# Substitutions in a minibinder against a DUF4136 protein

The target was a DUF4136 domain-containing protein from Gammaproteobacteria.

Target sequence: MNRSLITSALAACLFALPALQQANAQLFPRGNGLALADVDRFDMYVQILDWVDIEQDETTFRLSTLKEFEEQLAEVGIRRQAASRDYLVCALQARQQDNEVTYSTSLEYWQLESTGPHRLIWQQSRLAGSTARRFDAERVAADCAGVLIAEWQRWNNT

Starting binder sequence: MSRFAQDNISDQFILVEESGDADEAQDYLDTAILLFEAAGGLDPDVAAKIEELKERIERLANA

Predicted complex (target, then binder):
Amino acid sequence: MNRSLITSALAACLFALPALQQANAQLFPRGNGLALADVDRFDMYVQILDWVDIEQDETTFRLSTLKEFEEQLAEVGIRRQAASRDYLVCALQARQQDNEVTYSTSLEYWQLESTGPHRLIWQQSRLAGSTARRFDAERVAADCAGVLIAEWQRWNNT
Amino acid sequence: MSRFAQDNISDQFILVEESGDADEAQDYLDTAILLFEAAGGLDPDVAAKIEELKERIERLANA
């Protein structure tokens, strides 16, 4: 997944990109959840984009979040499909200061075209906070899964 | 290779090694292979690990 596509696109789209601004989820195309209709199998990933002063191991947290994410989605009929060209990313940025963690999650639905670039289909982000003690994989996974489940159920009559 | 690919290939390798079920392990390995191929498929250490894990899965399936 190429989160840095902007550098190449900026060279090609110099005059088309002045409207791109600091990423608040509502400032970028969020897509229409219609693309979730009739799709109930995805590959699934967690991406930690920023892990500032967090007193937990990043790799352990990422894997635990992935397992929670897969499990929570499976409970509502959204199943993992290995090596699928339809895939979900639970993207996380987190910062701890003293006993307080501020974090954002972005749930992203991507499609890999047959031999082309990855295409972001739909995205929803949220900002949250918790104490360091309560900041755990289950909570992060629920933040990602919850926004997907709400939109997916809208389009799939479950 | 991008950080997304590096982290997620490594995660899939860990999940293969933790799995006690051959079908589940194969699913994780299939995802790692897709990510590796999408990243160019050139790192010989990653290619070697993939082959090692294929052998592990065969042993698991035949146990």
């Amino acid at each position: 997944m190429n989160r840095s596509l902007i550098t190449s696109a900026l060279a090609a789209c110099l005059f088309a990109l002045p409207a791109l601004q600091q990423a608040n989820a509502q400032l970028f195309p969020r897509g229409n959840g219609l693309a979730l209709a009739d799709v109930d199998r995805f590959d699934m990933y967690v991406q930690i984009l920023d892990w500032v002063d967090i007193e937990q191991d990043e790799t352990t947290f990422r894997l635990s979040t992935l397992k929670e994410f897969e499990e929570q989605l499976a409970e509502v009929g959204i199943r993992r499909q290995a090596a699928s060209r339809d895939y979900l990313v639970c993207a996380l940025q987190a910062r701890q200061q003293d006993n307080e963690v501020t974090y954002s999650t972005s749930l992203e639905y991507w499609q890999l075209e047959s031999t082309g670039p990855h295409r972001l289909i739909w995205q929803q982000s949220r900002l949250a906070g918790s104490t360091a003690r309560r900041f755990d994989a289950e909570r992060v996974a629920a933040d990602c899964a919850g926004v997907l489940i709400a939109e997916w159920q809208r389009w799939n009559n479950t | 290779m991008s950080r997304f690919a590096q982290d997620n290939i490594s995660d899939q390798f860990i999940l293969v090694e933790e799995s006690g079920d051959a079908d589940e392990a194969q699913d994780y390995l299939d995802t790692a292979i897709l990510l590796f191929e999408a990243a160019g498929g050139l790192d010989p250490d990653v290619a070697a690990k993939i082959e090692e894990l294929k052998e592990r899965i065969e042993r698991l399936a035949n146990a």

Nothing here was measured experimentally; all structures and binding effects were computational predictions.

## Step 1: R3K and Q12N

Under R3K and Q12N, predicted binding was better, and this variant became the incumbent. In the binder's first helix, K3 kept arginine's salt bridge to target E58, although it sat near the positive target R62. The shorter N12 gave up glancing contacts with target L66 and R80. Binder D7 also gained a salt bridge to target R62, which may explain the improvement, but neither substitution was tested alone.

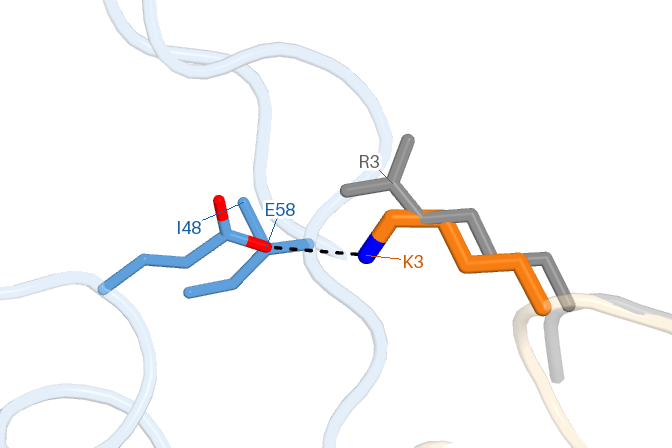
R3K beside target I48 and E58, with the old side chain gray, the new one orange and target residues blue. Dashes in these pictures mark polar contacts in a single prediction; a bond that most other predictions lack is treated as absent in the text.

## Step 2: D7Y and T31K

If I had to sum up the prediction for D7Y with T31K, it'd be "far worse." The variant could not be placed reliably on the target. Tyrosine removed the charge that paired with target R62, while a long lysine replaced the second-helix threonine that hydrogen-bonded to target D43 and the A83 backbone. Either could have been responsible.

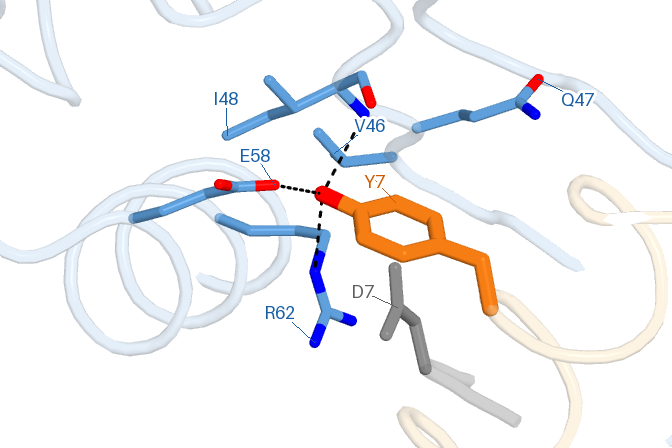
D7Y with target Q47, E58 and R62.

## Step 3: L15Y and D30M

The change was L15Y plus D30M, and the modelled hold on the target was far looser. Binder L15 had rested against target L63, whereas D30 only grazed target A83. A bulky ring may have spoiled the leucine pairing, but no dependable bound structure emerged to show it.

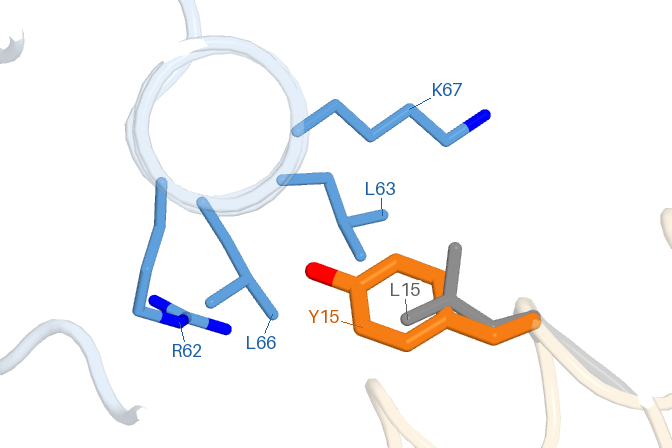
L15Y laid onto the earlier design's pose, with target R62, L63, L66 and K67.

## Step 4: G20D

Predicted binding after G20D was about the same, so the incumbent stayed. Neither glycine nor aspartate at this binder loop position made lasting contact with the target, so the new charge presumably had nothing to act on.

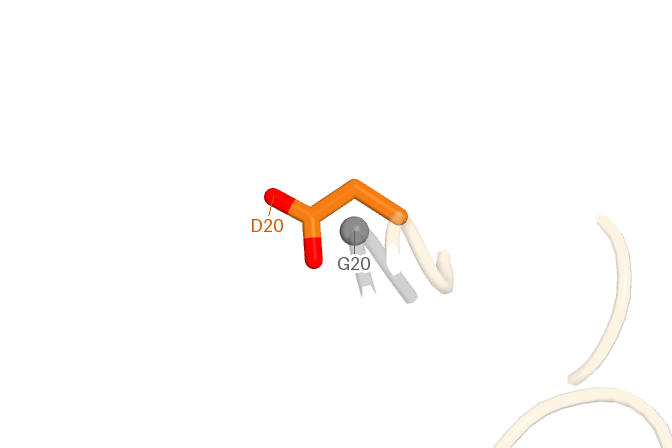
G20D, with no target residue close enough to draw.

## Step 5: G20N and R56Y

For G20N and R56Y, binding was expected to hold roughly level, and neither was kept. Both the loop position and position 56, in the binder's third helix, stayed out of the interface.

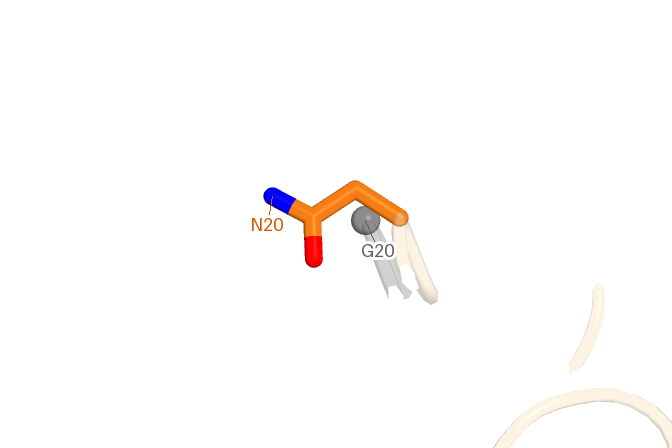
G20N, with no target residue within drawing range.

## Step 6: E18D and T31H

E18D with T31H yielded a binder predicted to grip far less firmly than the incumbent. Its placement on the target was uncertain. Shortening binder E18 could have broken its salt bridge to target K67, and histidine may have been too large for threonine's place among target D43, Y45 and A83.

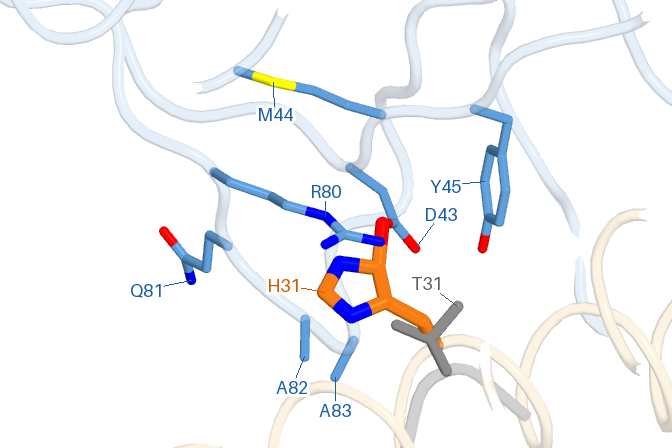
T31H with target D43, Y45, R80 and A83.

## Step 7: L35M

Under L35M, computed binding was worse. Both side chains lay against Y45 on a target strand, so the contacts did not explain the loss. Branched leucine may have fitted the aromatic ring better than the more flexible methionine.

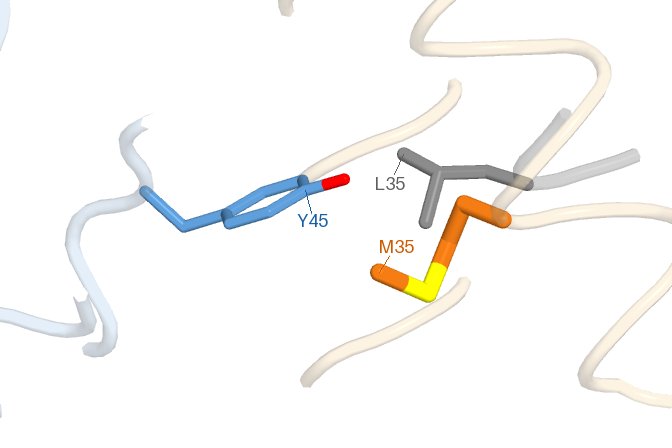
L35M with target Y45.

## Step 8: D7E and L34I

Summed up briefly, the prediction for D7E with L34I was far worse. Binder E7 retained the salt bridge to target R62 and stayed near the negative target E58, while I34 still touched target A83. Binder T31 lost its hydrogen bond to the target A83 backbone, though binder N12 and D27 gained polar contacts with target R80, and D27 another with the target A82 backbone. These mixed changes did not account for so large a drop.

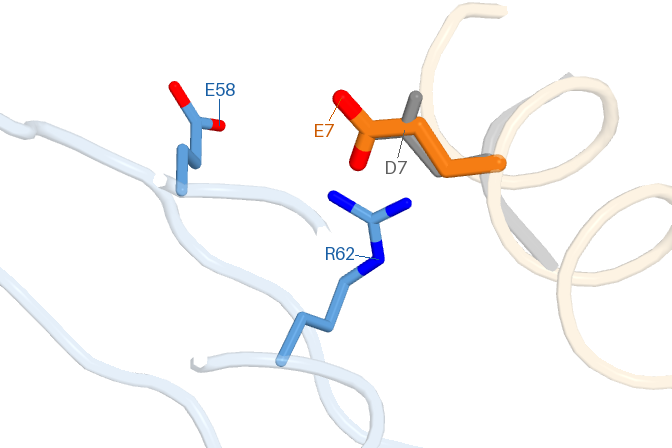
D7E with target E58 and R62.

## Step 9: D7A

With D7A as the sole change, the predicted hold was far looser. Alanine lost the salt bridge to target R62 and scarcely reached that residue, and binder K3 lost its bridge to target E58 as well. This suggested that D7 supported a network of complementary charges along the target helix.

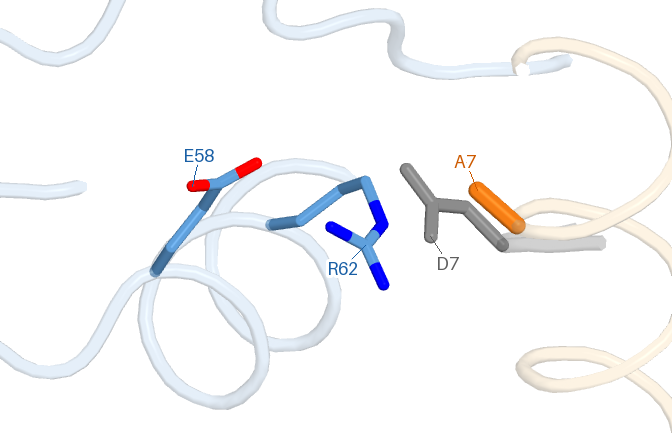
D7A with target E58 and R62.

## Step 10: F4N and N8I

Binding after F4N and N8I was predicted to be weaker. Binder F4 had spanned target Y45, Q47 and V89, whereas the small, polar N4 reached only Q47. Binder I8 kept the contact with target Y45 and added Q47. Losing aromatic cover over the target's strands was a plausible cause, although the two effects were not separated.

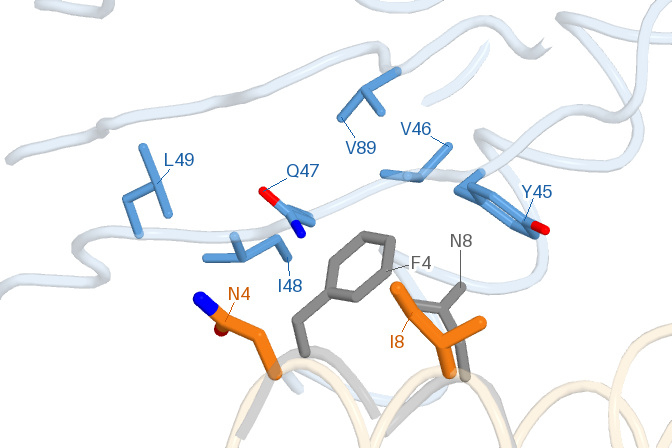
F4N and N8I with target Y45, V46, Q47 and V89.

## Step 11: D7Q and L35F

For D7Q and L35F, binding was expected to fall steeply. Neutral Q7 hydrogen-bonded to target E58 and still lay against target R62, but the salt bridges from binder positions 3 and 7 both disappeared, as with D7A. Binder F35 stayed on target Y45, while T31 lost its packing against target D43. The missing charge pairs probably mattered, and the larger ring may have added to the cost.

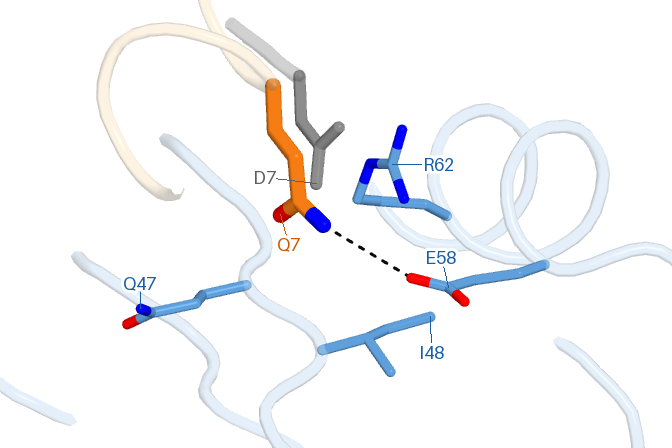
D7Q with target Q47, I48, E58 and R62.

## Step 12: T31S

T31S yielded a binder predicted to grip more firmly, and it was carried forward with R3K and Q12N as the new incumbent. Serine gave up threonine's packing against target D43 and Y45 but kept the hydrogen bonds to target D43 and the A83 backbone. It also restored one to target R80, which T31 had made in the starting design. Dropping the methyl group likely let the hydroxyl settle better into this polar site.

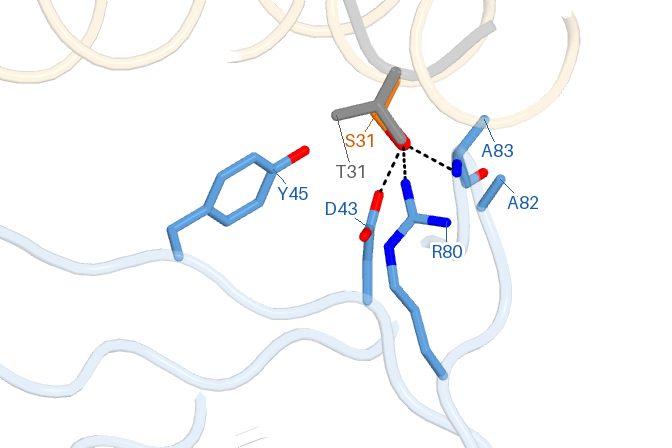
T31S with target D43, Y45, R80 and A83.

## Step 13: F4W

Under F4W, modelled binding was far worse. Tryptophan still covered target Y45 and Q47 but touched target Y87 instead of V89. Being aromatic was apparently not enough, and the larger indole may have fitted this surface poorly.

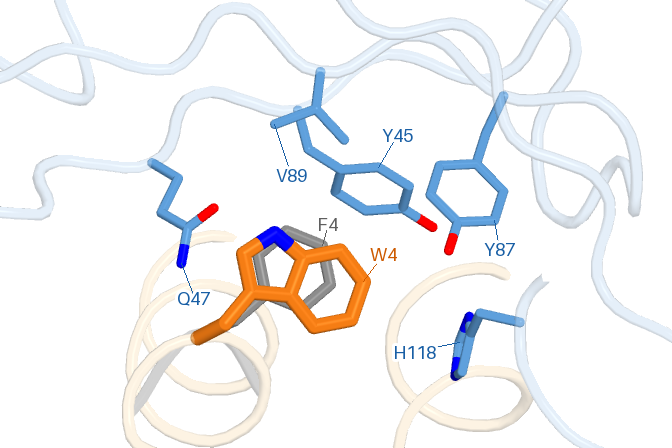
F4W with target Y45, Q47, Y87 and V89.

## Step 14: D11E and L34I

My short version of the prediction for D11E with L34I would be "much worse." No trustworthy bound arrangement emerged. Binder D11 had formed a salt bridge with target R62 while nestling against it and L63, so the same charge on a longer arm may have fitted badly. Binder L34 had contacted target A83 and L112, and L34I also featured in the large loss at step 8, leaving both substitutions suspect.

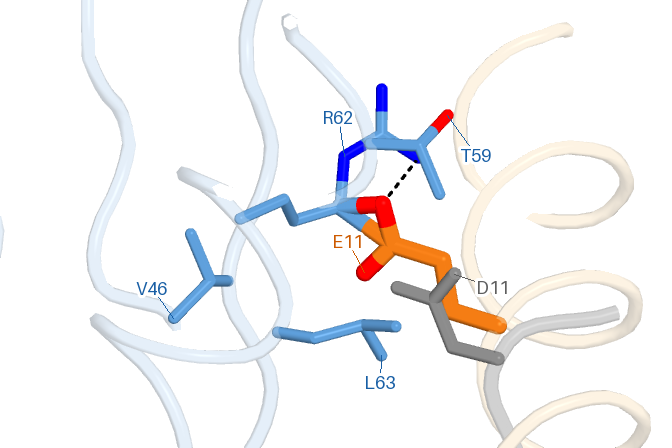
D11E with target V46, T59, R62 and L63.

## Step 15: N12E and A38Y

The substitutions were N12E and A38Y, and the computed hold was far looser. Binder N12 had only brushed target Y45 and R80, whereas E12 formed a salt bridge with R80. Binder Y38 kept alanine's contact with target L112 and extended to H118. These added contacts offered no explanation for the decline.

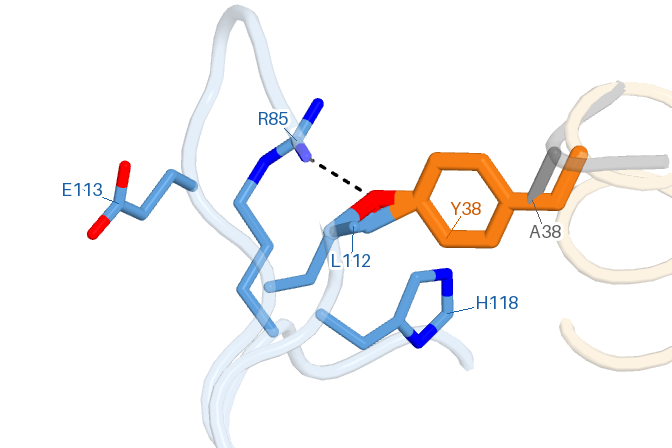
A38Y with target R85, L112, E113 and H118.

## Step 16: L34Y

Predicted binding after L34Y was weaker. Tyrosine touched target A83 and L112 just as leucine had, so the contacts left the cause open. A compact aliphatic side chain may have suited these nonpolar partners better than a phenol ring.

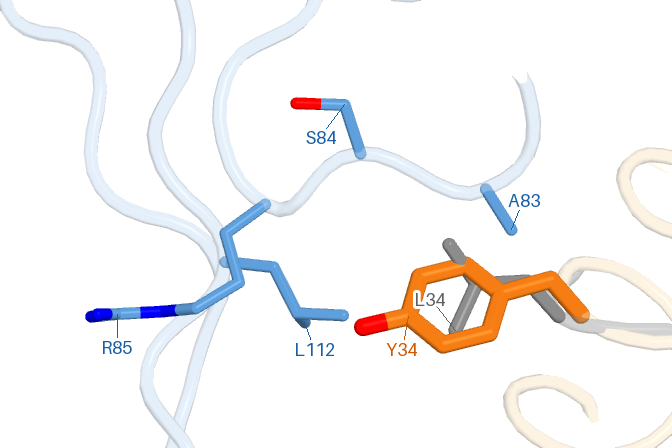
L34Y with target A83, S84, R85 and L112.

## Step 17: D30M and A38Y

For D30M and A38Y, binding was expected to fall, and the incumbent stayed. Binder M30 made fuller contact with target A83, Y38 again reached target L112 and H118, and K3 gained a hydrogen bond to the target I48 backbone. Once more, the contacts did not explain the loss. Both variants carrying A38Y fared poorly, hinting at excess bulk there, but it was never tested alone.

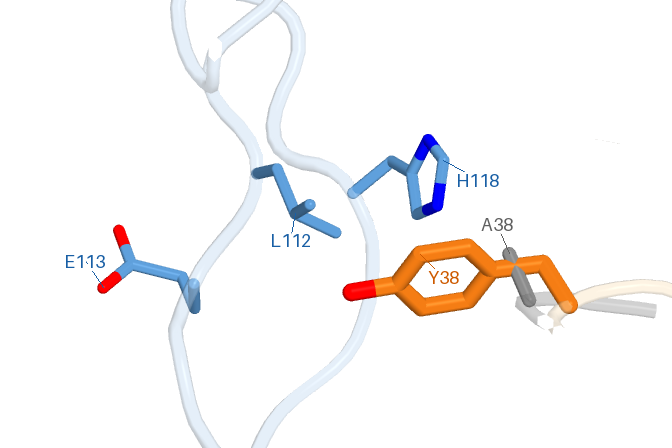
A38Y with target L112, E113 and H118.

## The final design and what this target wants

The best design carried R3K, Q12N and T31S, and its predicted binding was far better than the starting design's, with a confidently modelled interface.

Final binder sequence: MSKFAQDNISDNFILVEESGDADEAQDYLDSAILLFEAAGGLDPDVAAKIEELKERIERLANA

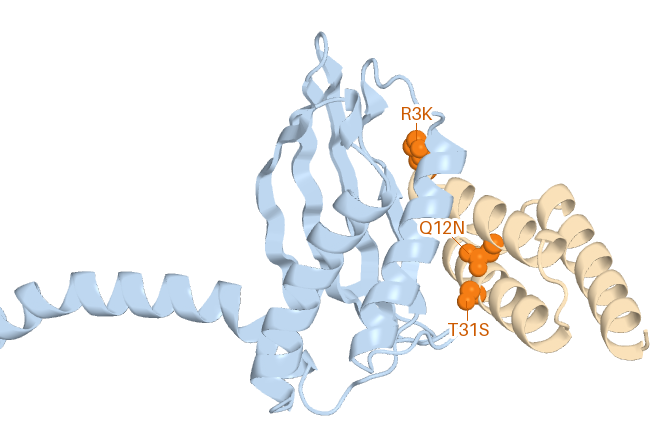
The final complex, with the target pale blue, the binder pale orange and side chains that differ from the start as orange spheres.

On the binder's first helix, the predictions favored complementary charges: K3 facing target E58, and the short acids D7 and D11 facing target R62. The evidence was most direct for D7. They also favored phenylalanine at position 4 across target Y45, Q47 and V89. Alongside these, binder N8 hydrogen-bonded to the target V46 backbone, and the aliphatic I14 and L15 covered target L63.

On the second helix, they favored a small hydroxyl side chain at position 31, bonding to target D43, R80 and the A83 backbone. Leucine was preferred at 34, against target A83 and L112, and at 35, against target Y45. Binder D27, Y28 and A38 completed this face by touching target A82, R80 and L112, respectively.

The predictions argued against neutralizing binder D7 or enlarging interface side chains, even when contacts were added, although many of those enlargements came paired with another substitution. The substitutions tried away from the interface, at binder positions 20 and 56, made little predicted difference.